The target was a Crp/Fnr family transcriptional regulator from Pseudomonadota: MPHWLNDTLAAQLKRDPWFGQVSPDFSRALLEMGTLRAMQPGEHLFFRGDAADGLYAVLTGAIRISGVTDAGKEAVLALVEPTTWFGEIAVFDRLPRTHDAVADGPTRVLHVPQQPLHERLLQHPDGWRELGVLMALKLRLSFINLEDMALLPAEARLVRRLLWLVAGMMRGASEGGCVLPISQSELGSMLSLSRQTTNQILMDLQQRGVLRLAYGRIEVLDRSGLEAAARLTPAELRILQRWGADEPQA

The starting design was a 65-residue minibinder: LRKLGDNSIAFVAYFKGYFERLVNFFRRAIEEDGMDTPDFRALLAFVEEKQRQINEYKRIYVDSQ

The two are predicted to dock like this:
Amino acid sequence: MPHWLNDTLAAQLKRDPWFGQVSPDFSRALLEMGTLRAMQPGEHLFFRGDAADGLYAVLTGAIRISGVTDAGKEAVLALVEPTTWFGEIAVFDRLPRTHDAVADGPTRVLHVPQQPLHERLLQHPDGWRELGVLMALKLRLSFINLEDMALLPAEARLVRRLLWLVAGMMRGASEGGCVLPISQSELGSMLSLSRQTTNQILMDLQQRGVLRLAYGRIEVLDRSGLEAAARLTPAELRILQRWGADEPQA
Amino acid sequence: LRKLGDNSIAFVAYFKGYFERLVNFFRRAIEEDGMDTPDFRALLAFVEEKQRQINEYKRIYVDSQ
């Protein structure tokens, strides 16, 4: 096992819905090829147009993926949180990066370099199936988000985002309340909501006893109340409850 | 229908491009690079279905504005 891997990181990686379920040989190979990189806030992991240099996992902090709108403005497309693997598309097609990746605060990533990874995949082609599972998991979750953007009122979208953050935190957290280290400004930006609308929704949920607001954090007090406000379908609830626990059915 | 903001439109464009790259990869791998396996066929079929879905989503929620 690599020198950088401690018990905390090993437990974190084992809890990851994808990495915890890949074959032992493939997971070992990824860790042995991988290197740990510490990043300062605002440091670029890669720029749009850079040659593909491998697969990444966020271990602490966050990576902001951004692109450019038709109007030439920067658009945040995703906030990649611990633990999340990303960058797989360039492993598949070897084309340049299409988006910027920037550290959102102090961040540590695992980097699996492109060349050794491709050499492994040539020798062990079953690894392509494992990467396909990663892709499938991420796409299923992303389509739920797309439909939410088009179909749901602002409160339901905000509450659903909070539930996904809680589900990510609960993969190692105690039962009961969860404290989300996210500002109201960050949450509103992710949802394309004004600061006023975001605050109104959060204040209403706090008044109802569902959550508590503090500087730079949101504490969920009543998960059942949050779930009720989210208007989840049974299919969406199953996906939320099983996020990362099992292999994909399709 | 609800009007999407600029970030949401960029998000749709991002996934449309992502699916195009994946479809191109799996088709080439199967047709040209000797990777015609049940796993690659299943992955291609999955990505093609998602590409169809994002194209329909764009038609309904972006192009109809």

The target site was largely helical, with hydrophobic side chains such as Phe92, Trp128, Met135, Leu139, Phe143 and Leu146 among charged ones such as Glu88, Asp93, Arg129 and Arg157. The starting design had no reliably modelled position on it. All structures and changes in binding were computed, and none was measured.

The first mutant combined Tyr14Trp and Leu22Glu in the binder's first helix, and the predicted verdict was neutral. Trp14 lay against target Ile89, Thr98 and His99 and hydrogen-bonded to Thr98, while Glu22 sat near the like-charged target Asp93. Repulsion may have offset whatever the larger ring offered. The starting design remained the current lead.

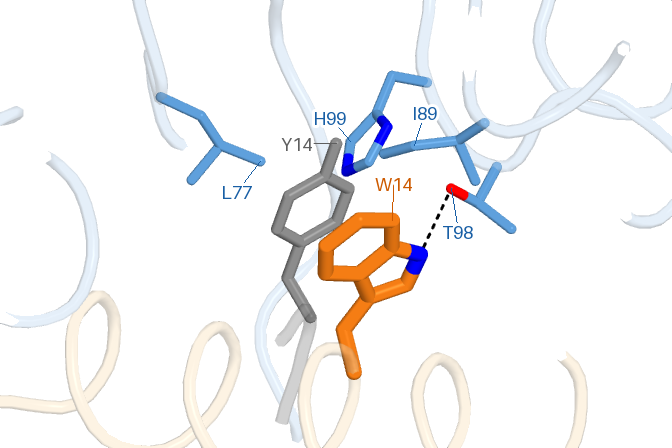
Tyr14Trp, with the old side chain in gray, the new one in orange, and target Leu77, Ile89, Thr98 and His99 in blue. Throughout, dashed lines are the polar contacts of just the one model drawn; the discussion ignores those that don't recur across predictions.

Introduced into the first helix, Ser8Glu and Ala13Tyr improved the predicted affinity. The binder now had a defined position, with Glu8 resting on target Met149 and Ser192 and forming a salt bridge to Arg157. Tyr13 made no consistent contact, so the charge pair seemed the likelier cause, although the replacements were not separated. Both were carried forward.

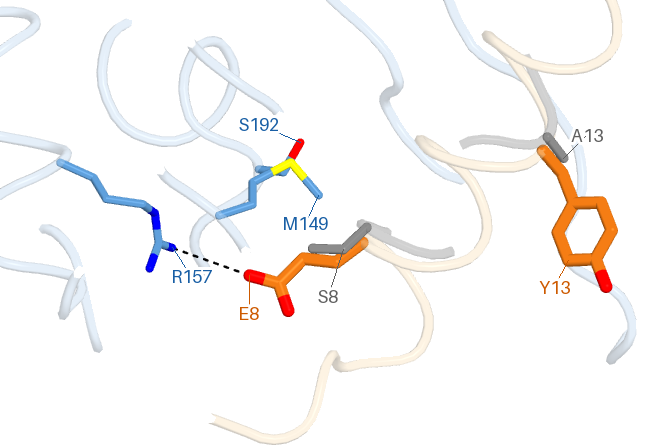
Ser8Glu and Ala13Tyr, shown with target Met149, Arg157 and Ser192.

The call for Asn7Met was that predicted binding went down. Asn7, early in the first helix, had only grazed target Thr69 and Ala75, yet the mutant could not be placed reliably. A small polar side chain may suit this spot better than a long hydrophobic one, but such light contacts explained little. Asn7 stayed.

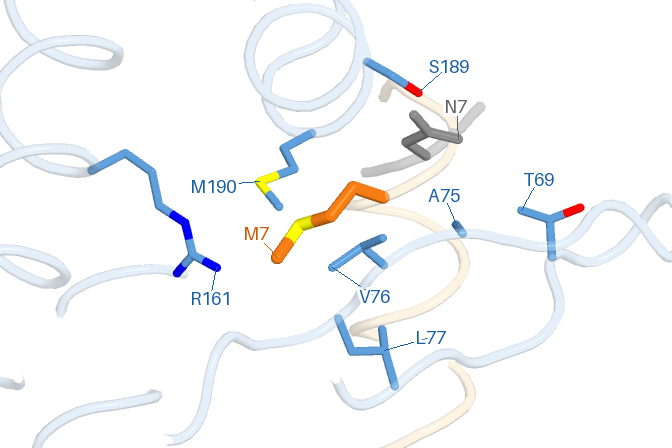
Asn7Met amid target residues including Thr69, Ala75, Val76 and Ser189.

For Phe15Val, the verdict was a large predicted gain. On the first helix, Phe15 had pressed against target Leu139 and Ser142, whereas valine only brushed Ser142 and Leu146. Nearby, however, binder Asp6, Asn7 and Phe11 gained contacts with target Thr69, Ala75 and Ser142, respectively. The bulky ring had probably kept this stretch of helix from settling onto the target. Val15 joined the current lead.

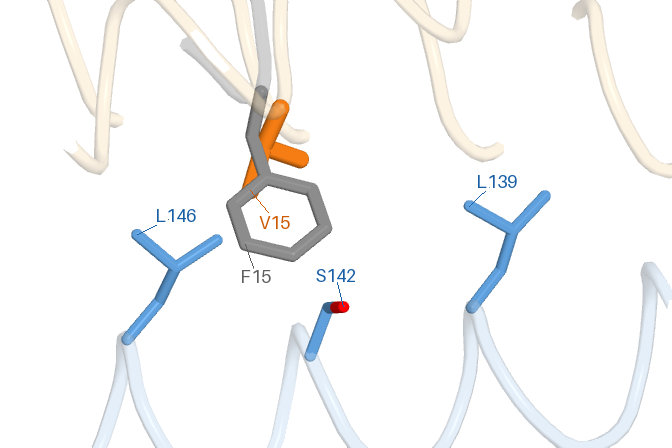
Phe15Val beside target Leu139, Ser142 and Leu146.

Together, Phe25Val and Tyr57Met severely compromised the predicted affinity. In the first helix, Phe25 had touched target Phe92, Asp93 and Trp128. In the second, Tyr57 had covered target Leu146 and Ala150 and hydrogen-bonded to the Leu146 backbone. The mutant had no dependable binding mode, perhaps because it gave up aromatic surface at two distant patches. Neither replacement was kept.

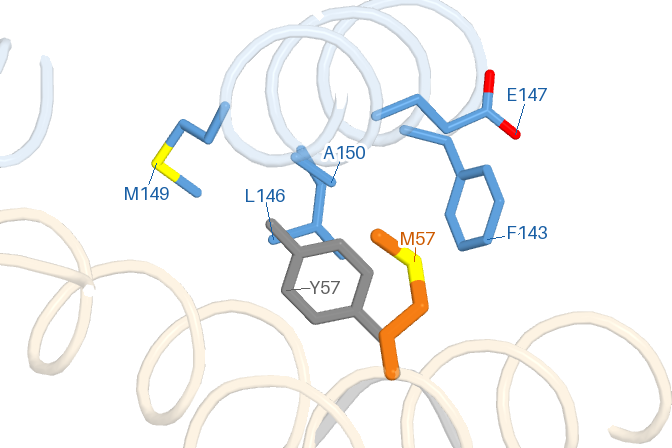
Tyr57Met with target Phe143, Leu146, Glu147, Met149 and Ala150.

With Phe11Val and Arg21Pro, both in the first helix, predicted binding was flat. Val11 still reached target Leu77 and Met149 but not Ser142, Asn145 or Leu146. Pro21 touched target Asp93 and Leu95, without arginine's salt bridge to Asp93 or its hydrogen bonds to the Leu95 and Pro96 backbone. Binder Tyr18 also lost its hydrogen bond to target Glu88. New packing by binder Val15 and Ile54 may have compensated, but the contacts did not fully explain this tolerance, especially as proline tends to disrupt helices. The current lead stood.

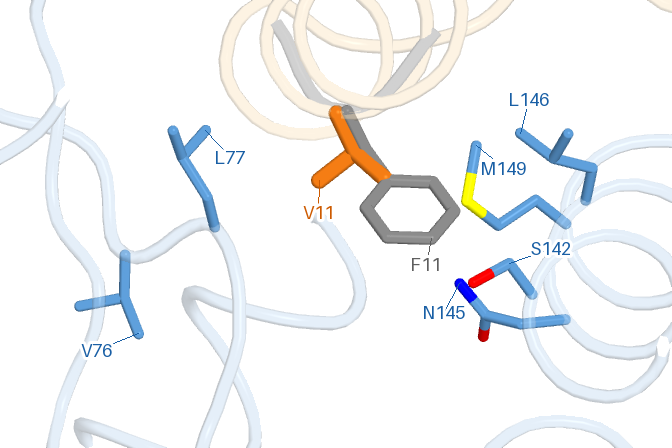
Phe11Val among target Val76, Leu77, Ser142, Asn145, Leu146 and Met149.

Gln53Leu drew a neutral verdict in the predictions. Both side chains leaned on target Phe143 from the second helix, and the more hydrophobic leucine found no additional partner. Gln53 was retained.

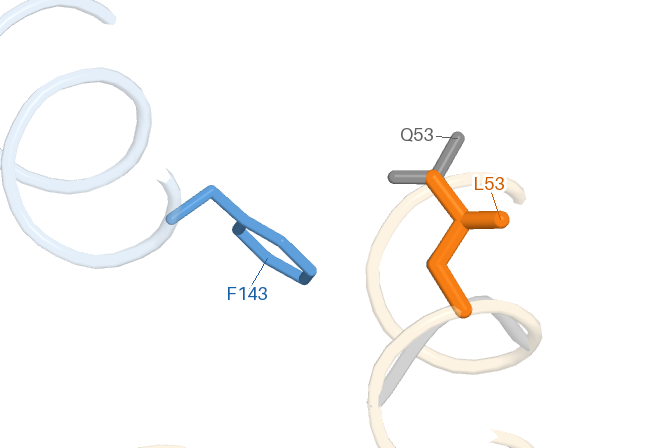
Gln53Leu next to target Phe143.

Placed in the first helix, Tyr14Phe conserved the computed affinity. Either ring lay against target Ile65, Leu77 and His99, suggesting that the hydroxyl was dispensable. Binder Arg21 picked up a contact with target Thr98 to no evident benefit, and the replacement was not adopted.

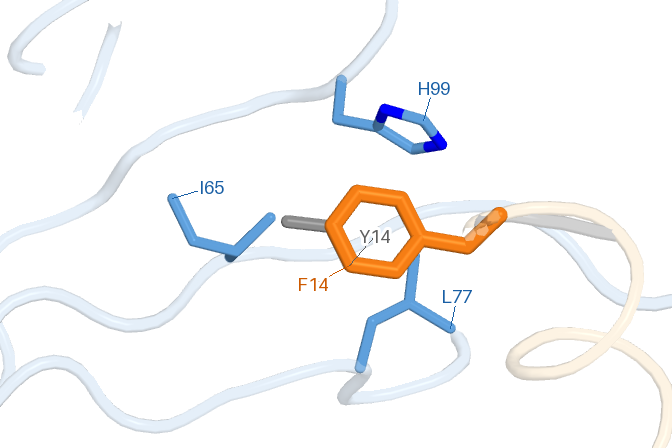
Tyr14Phe with target Ile65, Leu77 and His99.

The call for Glu8Lys with Arg21Met was that predicted binding fell sharply. No credible complex emerged once the salt bridges to target Arg157 and Asp93 were both removed. Because an earlier mutant had tolerated losing Arg21, suspicion fell mainly on Lys8, which would bring a positive charge toward Arg157. The pair was dropped.

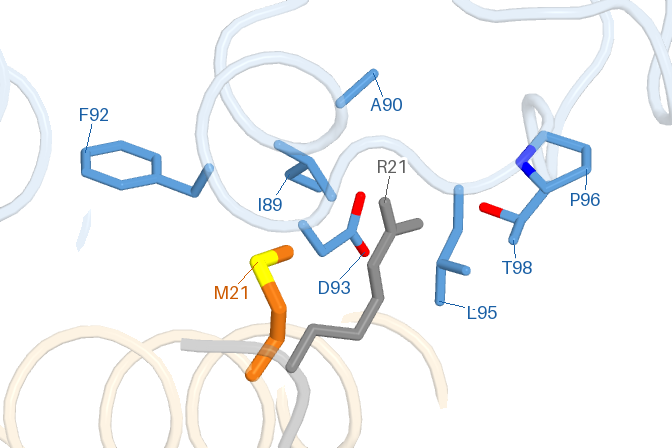
Arg21Met amid target residues including Ile89, Asp93, Leu95 and Pro96.

The predicted verdict on Tyr57Phe was neutral. Phenylalanine kept the second helix's packing against target Leu146 and Ala150 while giving up the hydrogen bond to the Leu146 backbone. The ring therefore appeared to matter more than its hydroxyl. The current lead kept Tyr57.

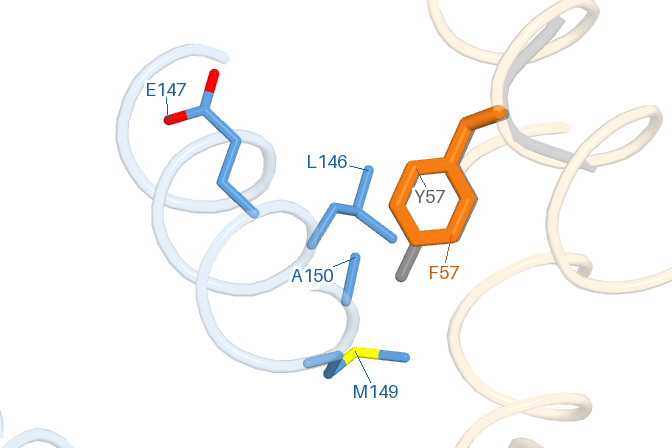
Tyr57Phe beside target Leu146, Glu147, Met149 and Ala150.

Introduced together into the first helix, Phe19Asp and Phe25Trp gave an improved predicted affinity. Trp25 preserved the contacts with target Phe92, Asp93 and Trp128 and added a hydrogen bond to the Phe92 backbone, something an indole can donate and a phenyl ring cannot. Asp19 scarcely reached target Leu139, where Phe19 had engaged both Leu139 and Phe143. Binder Val15 and Tyr18 gained packing, while Arg21 lost its hydrogen bonds to the target backbone. The new bond, reduced crowding at position 19, or both could have been responsible. This mutant became the current lead.

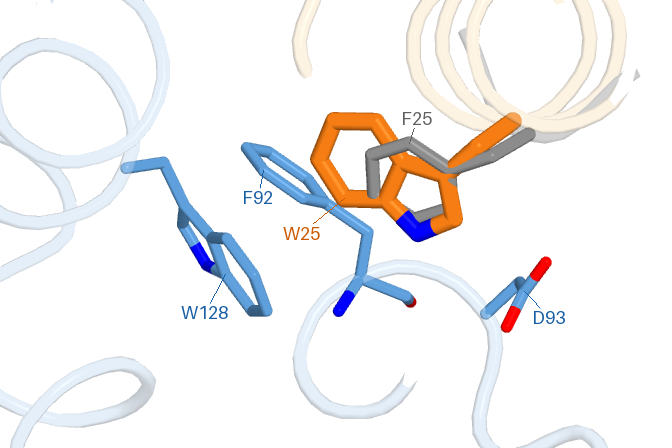
Phe25Trp with target Phe92, Asp93 and Trp128.

For Ala10Met with Val47Tyr, predicted binding was far down. Ala10 on the first helix had skimmed target Ala75 and Leu77, and Val47 on the second had rested on target Met135. The mutant found no reliable position, plausibly because one or both larger side chains lacked room. Both replacements were discarded.

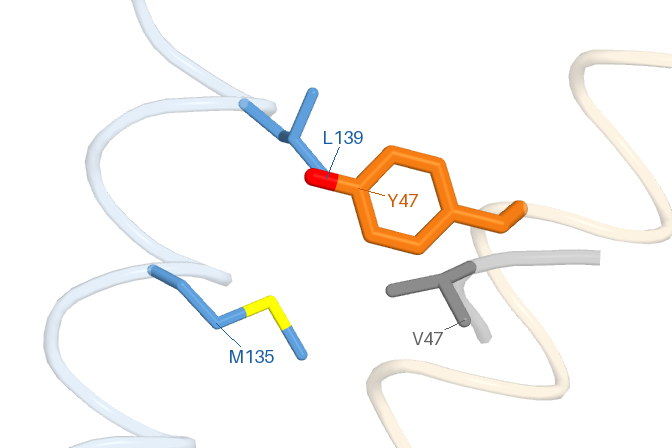
Val47Tyr, overlaid on the earlier design's pose, with target Met135 and Leu139.

Glu8Thr with Tyr61Ile was judged a large predicted loss. The binder shifted, and Thr8 only brushed target Leu77, Ala78, Asn145 and Arg161, with neither the salt bridge to Arg157 nor the backbone hydrogen bond to Ser192. Binder Arg2 and Leu4 also let go of target Met149. Ile61, late in the second helix, kept tyrosine's contact with target Ala150 and added Met149, so the missing charge seemed the more probable cause. The current lead was unchanged.

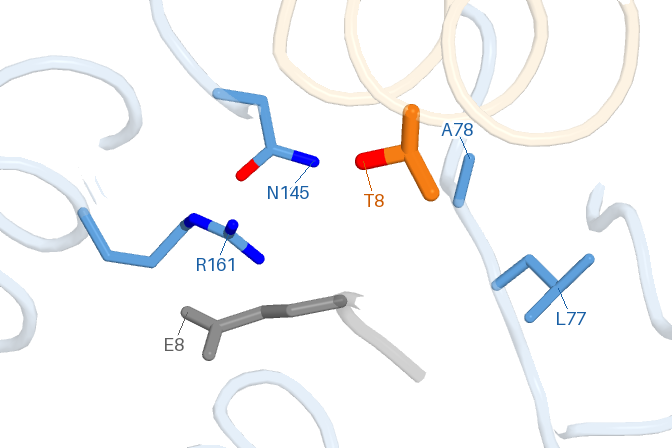
Glu8Thr, with the old binder overlaid on the mutant's pose, beside target Leu77, Ala78, Asn145 and Arg161.

Built into the binder, Phe26Asp and Leu43Glu badly compromised the expected affinity. From the first helix, Phe26 had met target Phe92 and Met135, and from the second, Leu43 had met target Gly132 and Met135. No trustworthy complex was obtained. Burying carboxylates against this nonpolar patch would probably cost them their water without supplying a partner. Neither was carried forward.

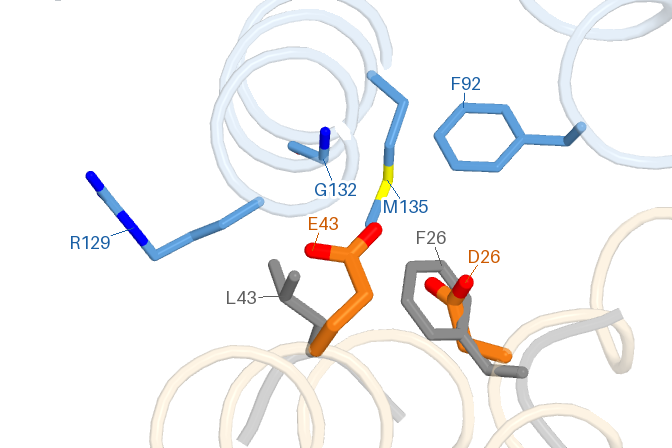
Leu43Glu and Phe26Asp, overlaid on the earlier design's pose, with target Phe92, Arg129, Gly132 and Met135.

The call for Tyr18Asn with Trp25Phe was a steep drop in predicted binding. Tyr18, midway along the first helix, had lain against target Glu88, Ile89 and Leu139 and hydrogen-bonded to Glu88. The mutant, which also lacked the indole that bonded to target Phe92, could not be placed with confidence. Earlier leads had been well placed with Phe25, so the much shorter Asn18 was the stronger suspect. The current lead held.

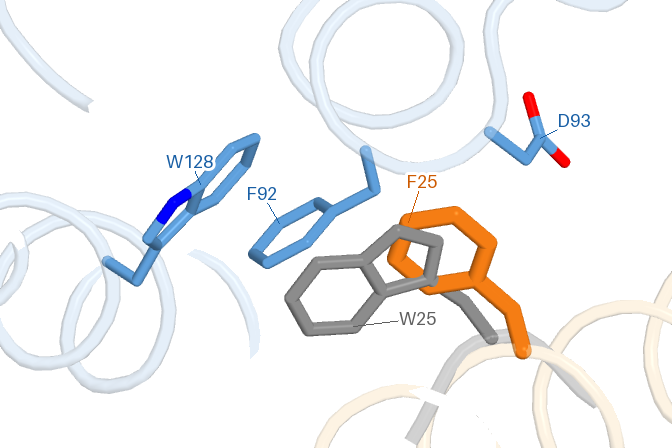
Trp25Phe, superimposed on the earlier design's pose, with target Phe92, Asp93 and Trp128.

For Trp25Leu with Phe40Met, the verdict was a large predicted loss. Binder Trp25 and Phe40 had both contacted target Trp128, one from each helix, and without them the binding mode was uncertain. Aliphatic side chains may have been poor substitutes around that ring, and leucine could not supply the hydrogen bond to target Phe92. Both aromatics stayed.

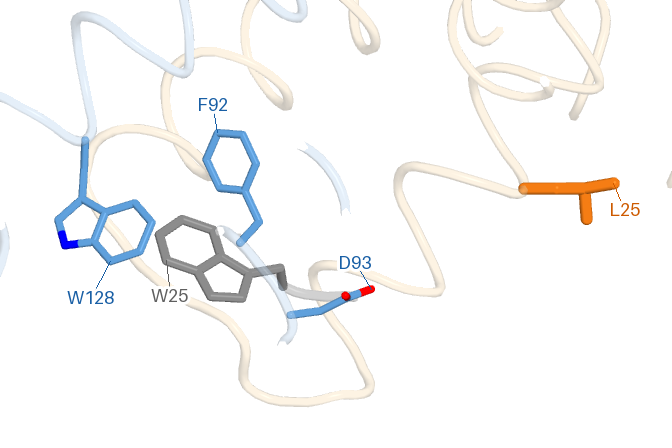
Trp25Leu, superimposed on the earlier design's pose, with target Phe92, Asp93 and Trp128.

Combined in the binder, Glu8Gln and Trp25Phe compromised the modelled affinity. Each kept its packing partners, but the salt bridge to target Arg157 and the hydrogen bonds to Ser192 and Phe92 disappeared. Binder Met35 also left target Trp128, while binder Arg21 regained its bonds to the target backbone. Similar shape apparently could not stand in for the polar interactions, though each replacement's share was unknown. The mutant was set aside.

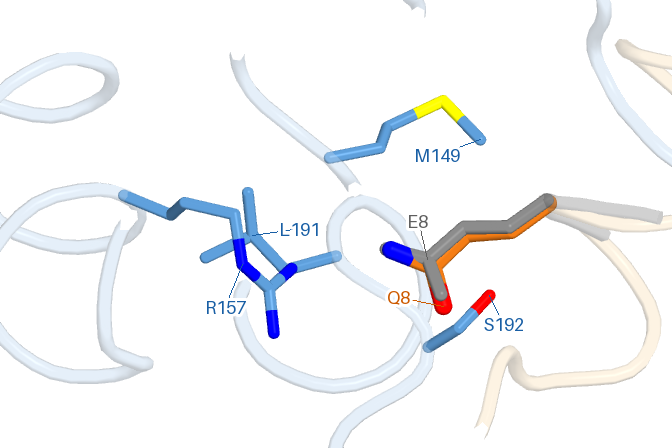
Glu8Gln with target Met149, Arg157, Leu191 and Ser192.

With Asp6Glu and Trp25Phe, predicted binding was sharply down. At the start of the first helix, Asp6 had grazed target Ser192, and Glu6 added only glancing contacts with Thr69, Ala71 and Lys73. Phe25 still met target Phe92 and Trp128 but lost Asp93 and the hydrogen bond. Binder Val15 and Leu43 parted from target Leu146 and Met135, respectively. This suggested a looser fit overall, although the contacts did not clearly explain the size of the loss. Neither replacement was kept.

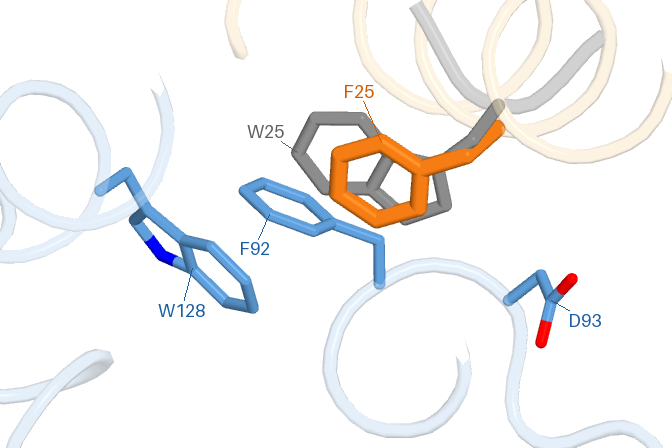
Trp25Phe beside target Phe92, Asp93 and Trp128.

The best design carried Ser8Glu, Ala13Tyr, Phe15Val, Phe19Asp and Phe25Trp, had a confidently modelled interface, and was predicted to bind far better than the start: LRKLGDNEIAFVYYVKGYDERLVNWFRRAIEEDGMDTPDFRALLAFVEEKQRQINEYKRIYVDSQ

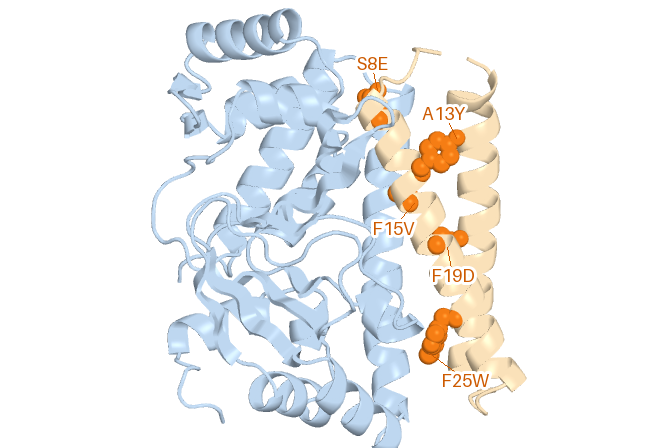
The whole final complex, with the target in pale blue, the binder in pale orange, and side chains that differ from the start as orange spheres.

Against this target, the predictions favored a hydrophobic face spanning two helices, supported by a few well-placed polar groups. They preferred glutamate at binder position 8, facing target Arg157, and tryptophan at 25, against target Phe92 and Trp128, although both preferences came from paired replacements. The only isolated gain came from putting a compact valine at 15. Paired losses also argued for keeping binder Tyr18 against target Glu88, binder Phe40 against target Trp128, and binder Phe26, Leu43 and Val47 around target Met135.

Tyrosine and phenylalanine fared alike at binder positions 14 and 57, as did glutamine and leucine at 53. The predictions disfavored methionine at 7 and phenylalanine at 15. They also went against mutants that removed the negative charge at 8, enlarged 10 and 47 together, or put acids at both 26 and 43.